An arginine juts from one end of a broad, strand-rich site on the target, a bacterial BclA C-terminal domain-containing protein. A 70-residue minibinder reaches it with the second of two helices, while the binder's single strand pairs with the target's backbone on both sides.

Target sequence: MPPDNAATVAPGTDVEFPQDGPTSATDITRTGAGSFNLAAIGTYAVNWQVPVTEAGQLLLTLNGADLAYTVVGRATGTNQIVGSSLITTTVINSILTVRNPAGNPVALTITPLAGGTRPVSASLVITQLQ

Starting binder: DNNGPLKLLIVYRFWNAEDPIQKEIFKLYAEQFKFVNQGDRKGVLATFYKTRDKQIELQDKEDKEAKENQ

Predicted starting complex, target first:
Amino acid sequence: MPPDNAATVAPGTDVEFPQDGPTSATDITRTGAGSFNLAAIGTYAVNWQVPVTEAGQLLLTLNGADLAYTVVGRATGTNQIVGSSLITTTVINSILTVRNPAGNPVALTITPLAGGTRPVSASLVITQLQ
Amino acid sequence: DNNGPLKLLIVYRFWNAEDPIQKEIFKLYAEQFKFVNQGDRKGVLATFYKTRDKQIELQDKEDKEAKENQ
Repeated sequence: MPPDNAATVAPGTDVEFPQDGPTSATDITRTGAGSFNLAAIGTYAVNWQVPVTEAGQLLLTLNGADLAYTVVGRATGTNQIVGSSLITTTVINSILTVRNPAGNPVALTITPLAGGTRPVSASLVITQLQ
Repeated sequence: DNNGPLKLLIVYRFWNAEDPIQKEIFKLYAEQFKFVNQGDRKGVLATFYKTRDKQIELQDKEDKEAKENQ
């Protein structure tokens, strides 16, 4: 999954995390650049950070549905949006994404230079607890 | 009681292993992964919240730096 170029996330589309990191199991798996299968019904701790150039919001979706209680955002441009949520799935093989919600007016540009001069990585950590 | 499965996946965009702030975050991810592999639910939860707090701390530092550079 090369490139680590800036990417634009239009409203209603998902943040992409193209680089694989550590995994402890095969039942939380990548299904695409921005989508992840949660095979078991359970409770998951989800943490994400996404540096962007615009003021805006991100949230989690399950199976294409926005989880409104997970919405986070910043009112300032060039910032890091950070979210942490506990979520519960009710069906096997639920698909998790981090989404720029439909209806928001602004596409988000993912950048390594959010908020300062230091490069910032975008990351998503999904941990099944139960 | 607390014997449910512990599983983890980490994914990235823009990996920079040489940045000191990212090294602090990656150490916390590695700690969480260790606790997952040990089956230590208490350690996983504690590390999840530490990671959130550290990321908020870094977010605040970046906001302050951006304001000072205006």

Every structure and every change in binding described here is a computed prediction, not a measurement. Each variant adds one mutation to the parent sequence, meaning the best design so far, and is compared with it.

## Variant 1

Does mutating binder leucine 8 to isoleucine undermine what the parent sequence already does well?

No, it is predicted to build on it. This strand position keeps its backbone hydrogen bonds to target Thr23 and Ser24, and its packing extends from target Val125 to Thr127 as well. Beta-branched side chains suit strands, which may also help. Ile8 is carried forward.

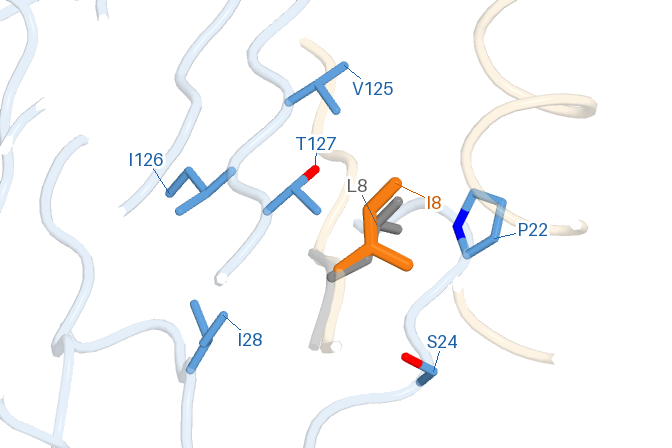
Leucine 8 (gray) to isoleucine (orange), with target residues including Ser24, Val125 and Thr127 in blue. In every panel, a dashed line is a polar contact in that particular model; the text counts only contacts that most of the models share.

## Variant 2

Would changing binder aspartate 63 to histidine tighten or loosen the grip on the target?

Neither, by prediction. On the second helix, Asp63 forms a salt bridge with target Arg74, whereas histidine only grazes target Thr76. That bridge appears dispensable, perhaps because water competes for both charges. The parent sequence stands.

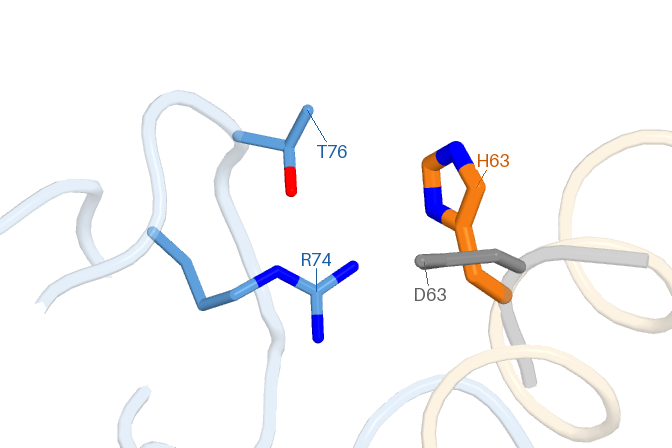
Aspartate 63 to histidine near target Arg74 and Thr76, with the old binder overlaid on the new pose.

## Variant 3

Does mutating binder isoleucine 8 to asparagine affect binding?

It seems to: predicted binding weakens sharply. Asparagine keeps the backbone bonds and adds a hydrogen bond to target Thr127, but loses contact with target Val125. The polar bond probably cannot repay the lost hydrophobic packing. Ile8 stays.

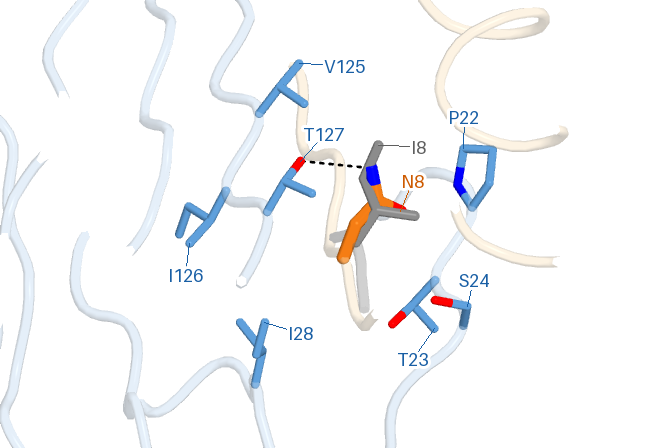
Isoleucine 8 to asparagine, beside target Ser24, Val125 and Thr127.

## Variant 4

Is the binder better, worse or equivalent after changing its tyrosine 29 to leucine?

A far worse binder is predicted. From the first helix, Tyr29 hydrogen-bonds to target Gln49 and Ser123 and lies against target Ser123 and Val125. Leucine retains only the Val125 contact, suggesting that this partly polar patch needs the ring's reach, its hydroxyl or both. Tyr29 stays.

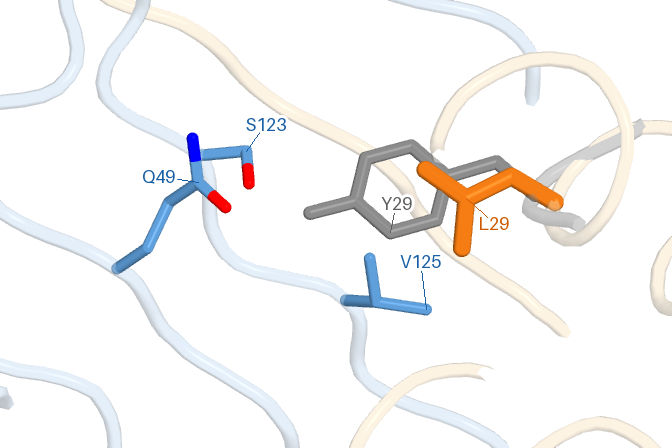
Tyrosine 29 to leucine, with target Gln49, Ser123 and Val125.

## Variant 5

Does binder asparagine 16 to leucine rate as positive, negative or null for affinity?

Null, the prediction suggests. This loop residue stays against target Pro119, trading contact with target Val120 and a backbone hydrogen bond to Ser121 for contact with target Pro112. The gain and losses may cancel, and Asn16 remains.

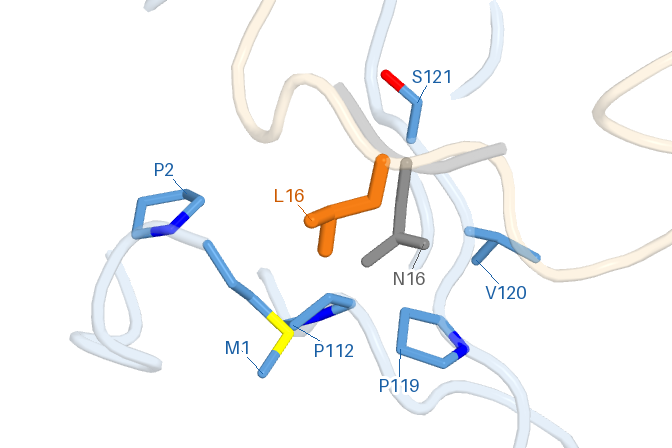
Asparagine 16 to leucine, near target Pro112, Pro119, Val120 and Ser121.

## Variant 6

Does changing binder glutamate 62 to leucine undercut the strengths of the parent sequence?

No, it improves predicted binding. Glu62, on the second helix, rests against target Gly115 without a salt bridge, while leucine meets target Gln80. A nonpolar side chain probably costs less to shield from water here than an unpaired charge. Leu62 joins the parent sequence.

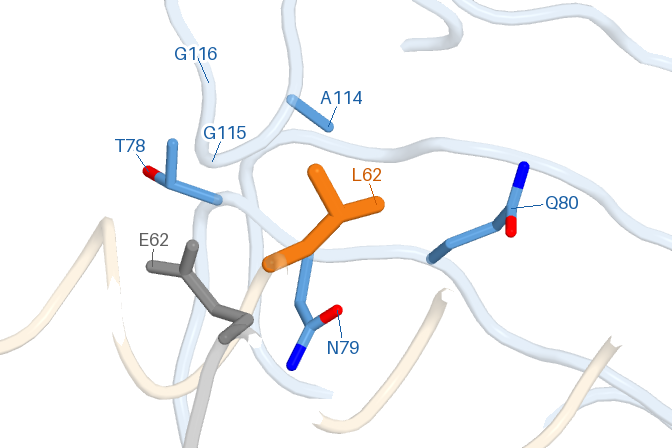
Glutamate 62 to leucine, near target Gln80 and Gly115.

## Variant 7

Would mutating binder lysine 7 to phenylalanine tighten or loosen the hold?

It is expected to loosen it. The ring keeps this strand position's contacts with target Ala25 and Asp27 and adds packing against target Ile28 and Gln128. However, the salt bridge to Asp27 disappears, which likely outweighs the extra contact. Lys7 stays.

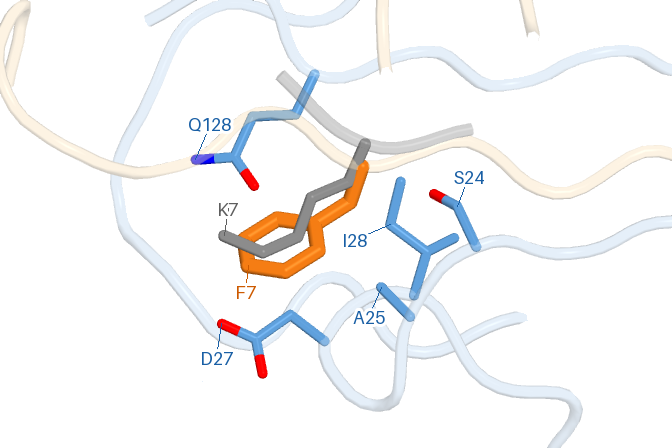
Lysine 7 to phenylalanine, with target Ala25, Asp27, Ile28 and Gln128.

## Variant 8

Does trimming binder arginine 13 to alanine affect binding?

It doesn't appear to in the prediction. Contacts with target Phe17, Pro18 and Ile110 go, as does a backbone hydrogen bond to target Gln19, but strand pairing with target Ala122 survives. The long side chain seems to add little overall. The parent sequence is unchanged.

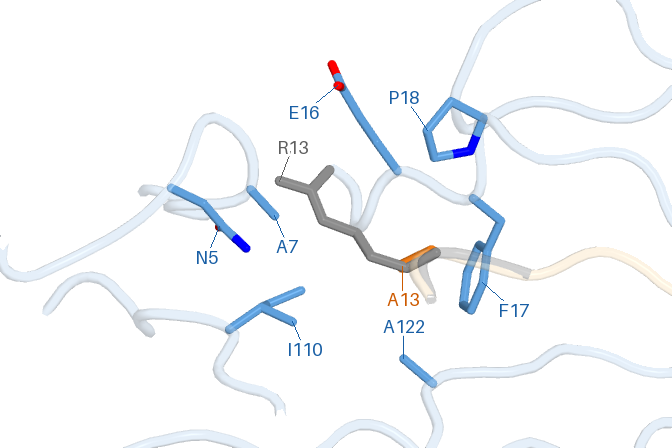
Arginine 13 to alanine, with target Phe17, Pro18, Ile110 and Ala122.

## Variant 9

Does binder aspartate 63 to glutamate give a better, worse or equivalent design?

An equivalent one, as computed. The longer acid keeps the salt bridge to target Arg74 and drops a hydrogen bond to target Asn79. Together with the histidine variant, this suggests a tolerant position. Asp63 remains.

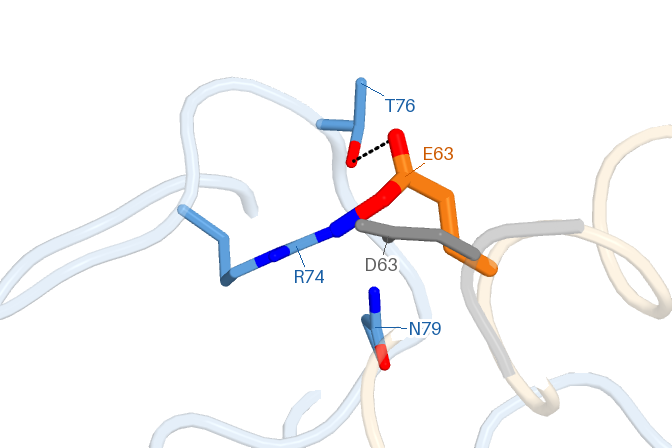
Aspartate 63 to glutamate, near target Arg74, Thr76 and Asn79.

## Variant 10

Is binder phenylalanine 33 to leucine positive, negative or null for affinity?

Most likely null for predicted affinity. Phe33, on the first helix, covers target Pro22, Thr23 and Ser24, which the smaller leucine only brushes. Close packing on this loop seems optional, perhaps because the binder's strand already holds it. Phe33 is retained.

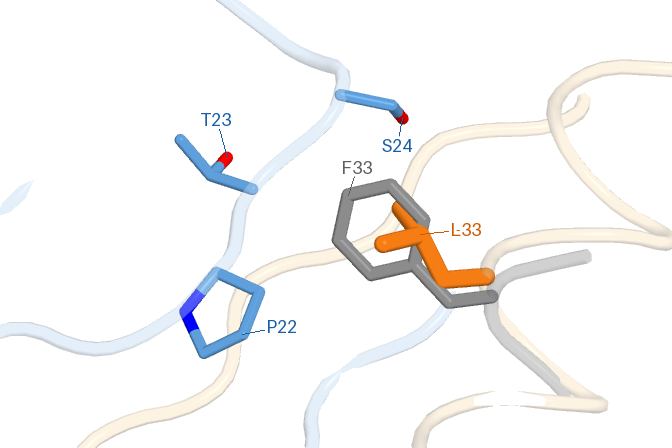
Phenylalanine 33 to leucine, beside target Pro22, Thr23 and Ser24.

## Variant 11

Does mutating binder valine 36 to arginine undermine the parent sequence?

No, it keeps pace in modelled binding. From the first helix, valine scarcely reaches target Ser24 and Thr127. Arginine touches Ser24 and hydrogen-bonds to it, but ordering so flexible a side chain may offset the benefit. Val36 stays.

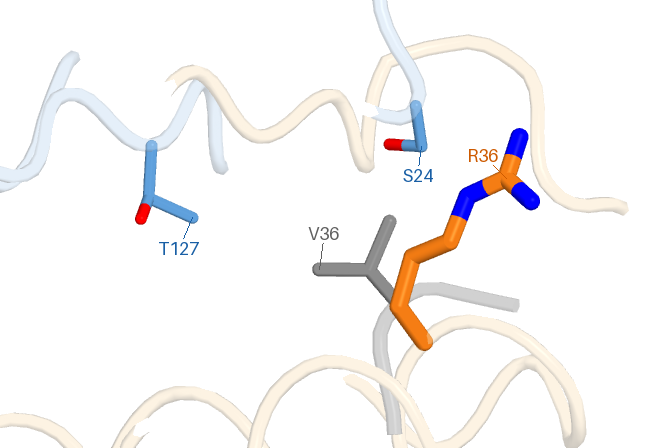
Valine 36 to arginine, with target Ser24 and Thr127.

## Variant 12

Would changing binder glutamine 55 to tryptophan tighten or loosen the grip?

Loosen it, by prediction. Gln55, on the second helix, touches target Val82 and hydrogen-bonds to target Ser84. Tryptophan loses that bond while spreading onto target Asn47, Trp48 and Gln49. Binder Thr51, Gln59 and Leu62 each lose a contact too, so its bulk may unseat the helix. Gln55 stays.

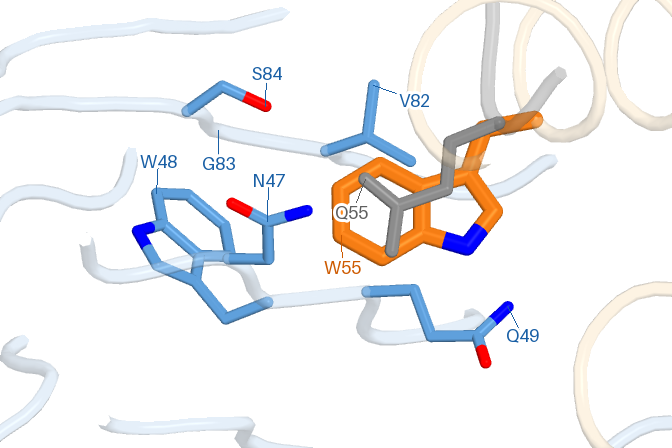
Glutamine 55 to tryptophan, with target Asn47, Trp48, Gln49, Val82 and Ser84.

## Variant 13

Does binder lysine 7 to leucine make a difference to binding?

Apparently so: computed binding weakens. Like phenylalanine, leucine adds packing against target Ile28 and Gln128 but gives up the salt bridge to target Asp27. Two different hydrophobic shapes faring alike point to the missing charge. Lys7 is kept.

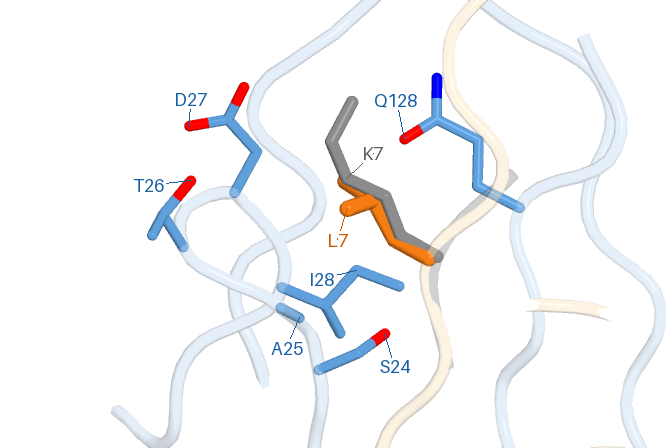
Lysine 7 to leucine, with target Asp27, Ile28 and Gln128.

## Variant 14

Is the binder better, worse or equivalent after mutating its isoleucine 56 to lysine?

Equivalent, as modelled. Either side chain only skims target Val82 from the second helix, so there is probably little to gain or lose. Ile56 remains.

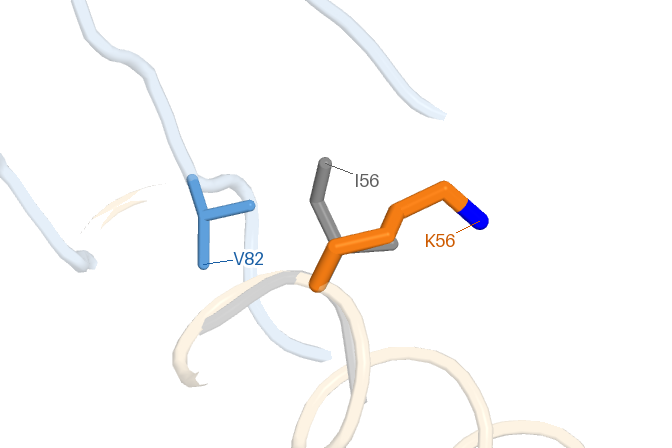
Isoleucine 56 to lysine, near target Val82.

## Variant 15

How does binder glutamate 18 to aspartate rate for affinity: positive, negative or null?

The expected effect is null. This loop glutamate makes only glancing contact with target Arg118 and Pro119, and the shorter aspartate makes none that lasts. The position seems peripheral, and Glu18 stays.

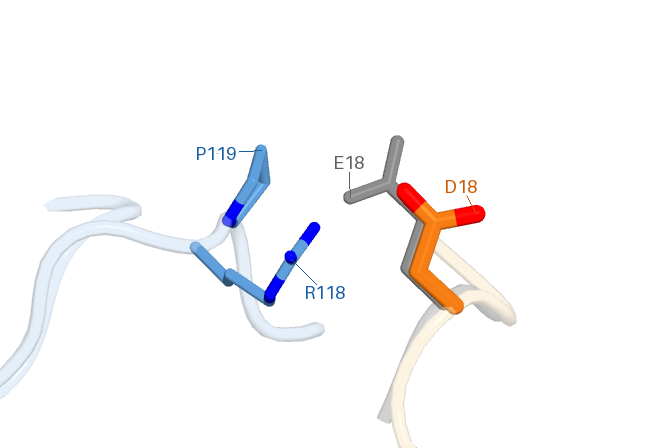
Glutamate 18 to aspartate, near target Arg118 and Pro119.

## Variant 16

Does changing binder glutamine 59 to alanine undermine what the parent sequence does well?

No, it builds on it, with better predicted binding. Alanine gives up hydrogen bonds to target Arg74 and the backbone of target Gln80, but sits against Arg74 and target Val82. Binder Asp60 also gains a salt bridge to Arg74. The small side chain may let the second helix settle more comfortably. Ala59 is carried forward.

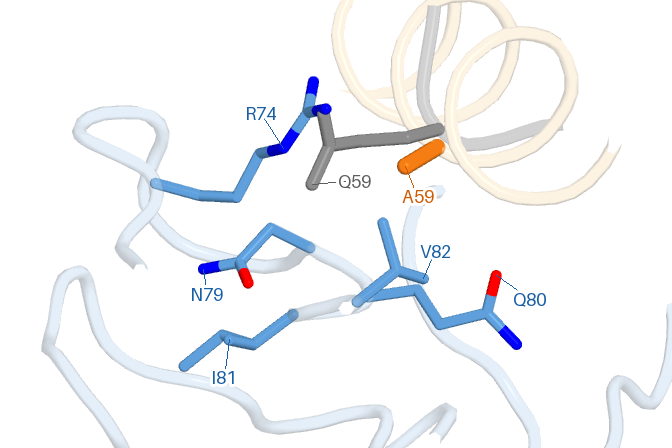
Glutamine 59 to alanine, with target Arg74, Gln80 and Val82.

## What the target wants

The best design combines leucine 8 to isoleucine, glutamate 62 to leucine and glutamine 59 to alanine. It is predicted to bind far better than the start, and its interface is modelled with confidence.

Final binder: DNNGPLKILIVYRFWNAEDPIQKEIFKLYAEQFKFVNQGDRKGVLATFYKTRDKQIELADKLDKEAKENQ

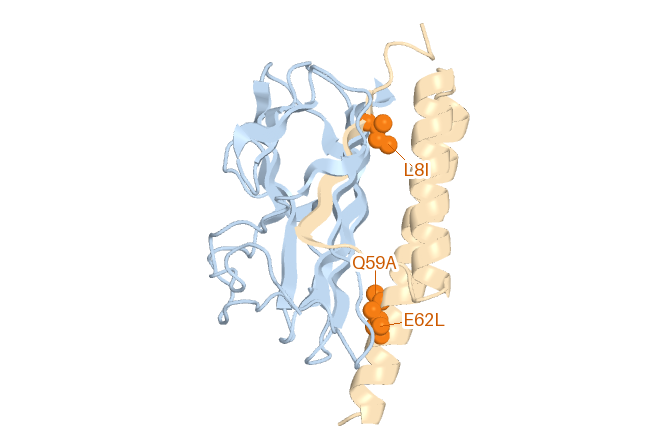
The final complex, with the target pale blue, the binder pale orange and the side chains that differ from the start as orange spheres.

The predictions favor a binder whose strand, positions 7 to 14, pairs with the target's backbone. It does best with a positive charge at 7, facing target Asp27, and a beta-branched hydrophobic residue at 8, against target Val125. On the first helix, they favor tyrosine at 29, which both packs and hydrogen-bonds. On the second, they favor a modest polar residue at 55, a small one at 59 and a nonpolar one at 62. Binder Leu9, Ile10, Val11, Phe14 and Phe48 also pack against the target, though no variant tests them.

Binder positions 13, 16, 18, 33, 36, 56 and 63 tolerate the mutations tried. For predicted affinity, the changes most worth avoiding are a polar residue such as asparagine at 8 and loss of the tyrosine at 29, followed by a hydrophobic replacement for Lys7 and a bulky ring at 55.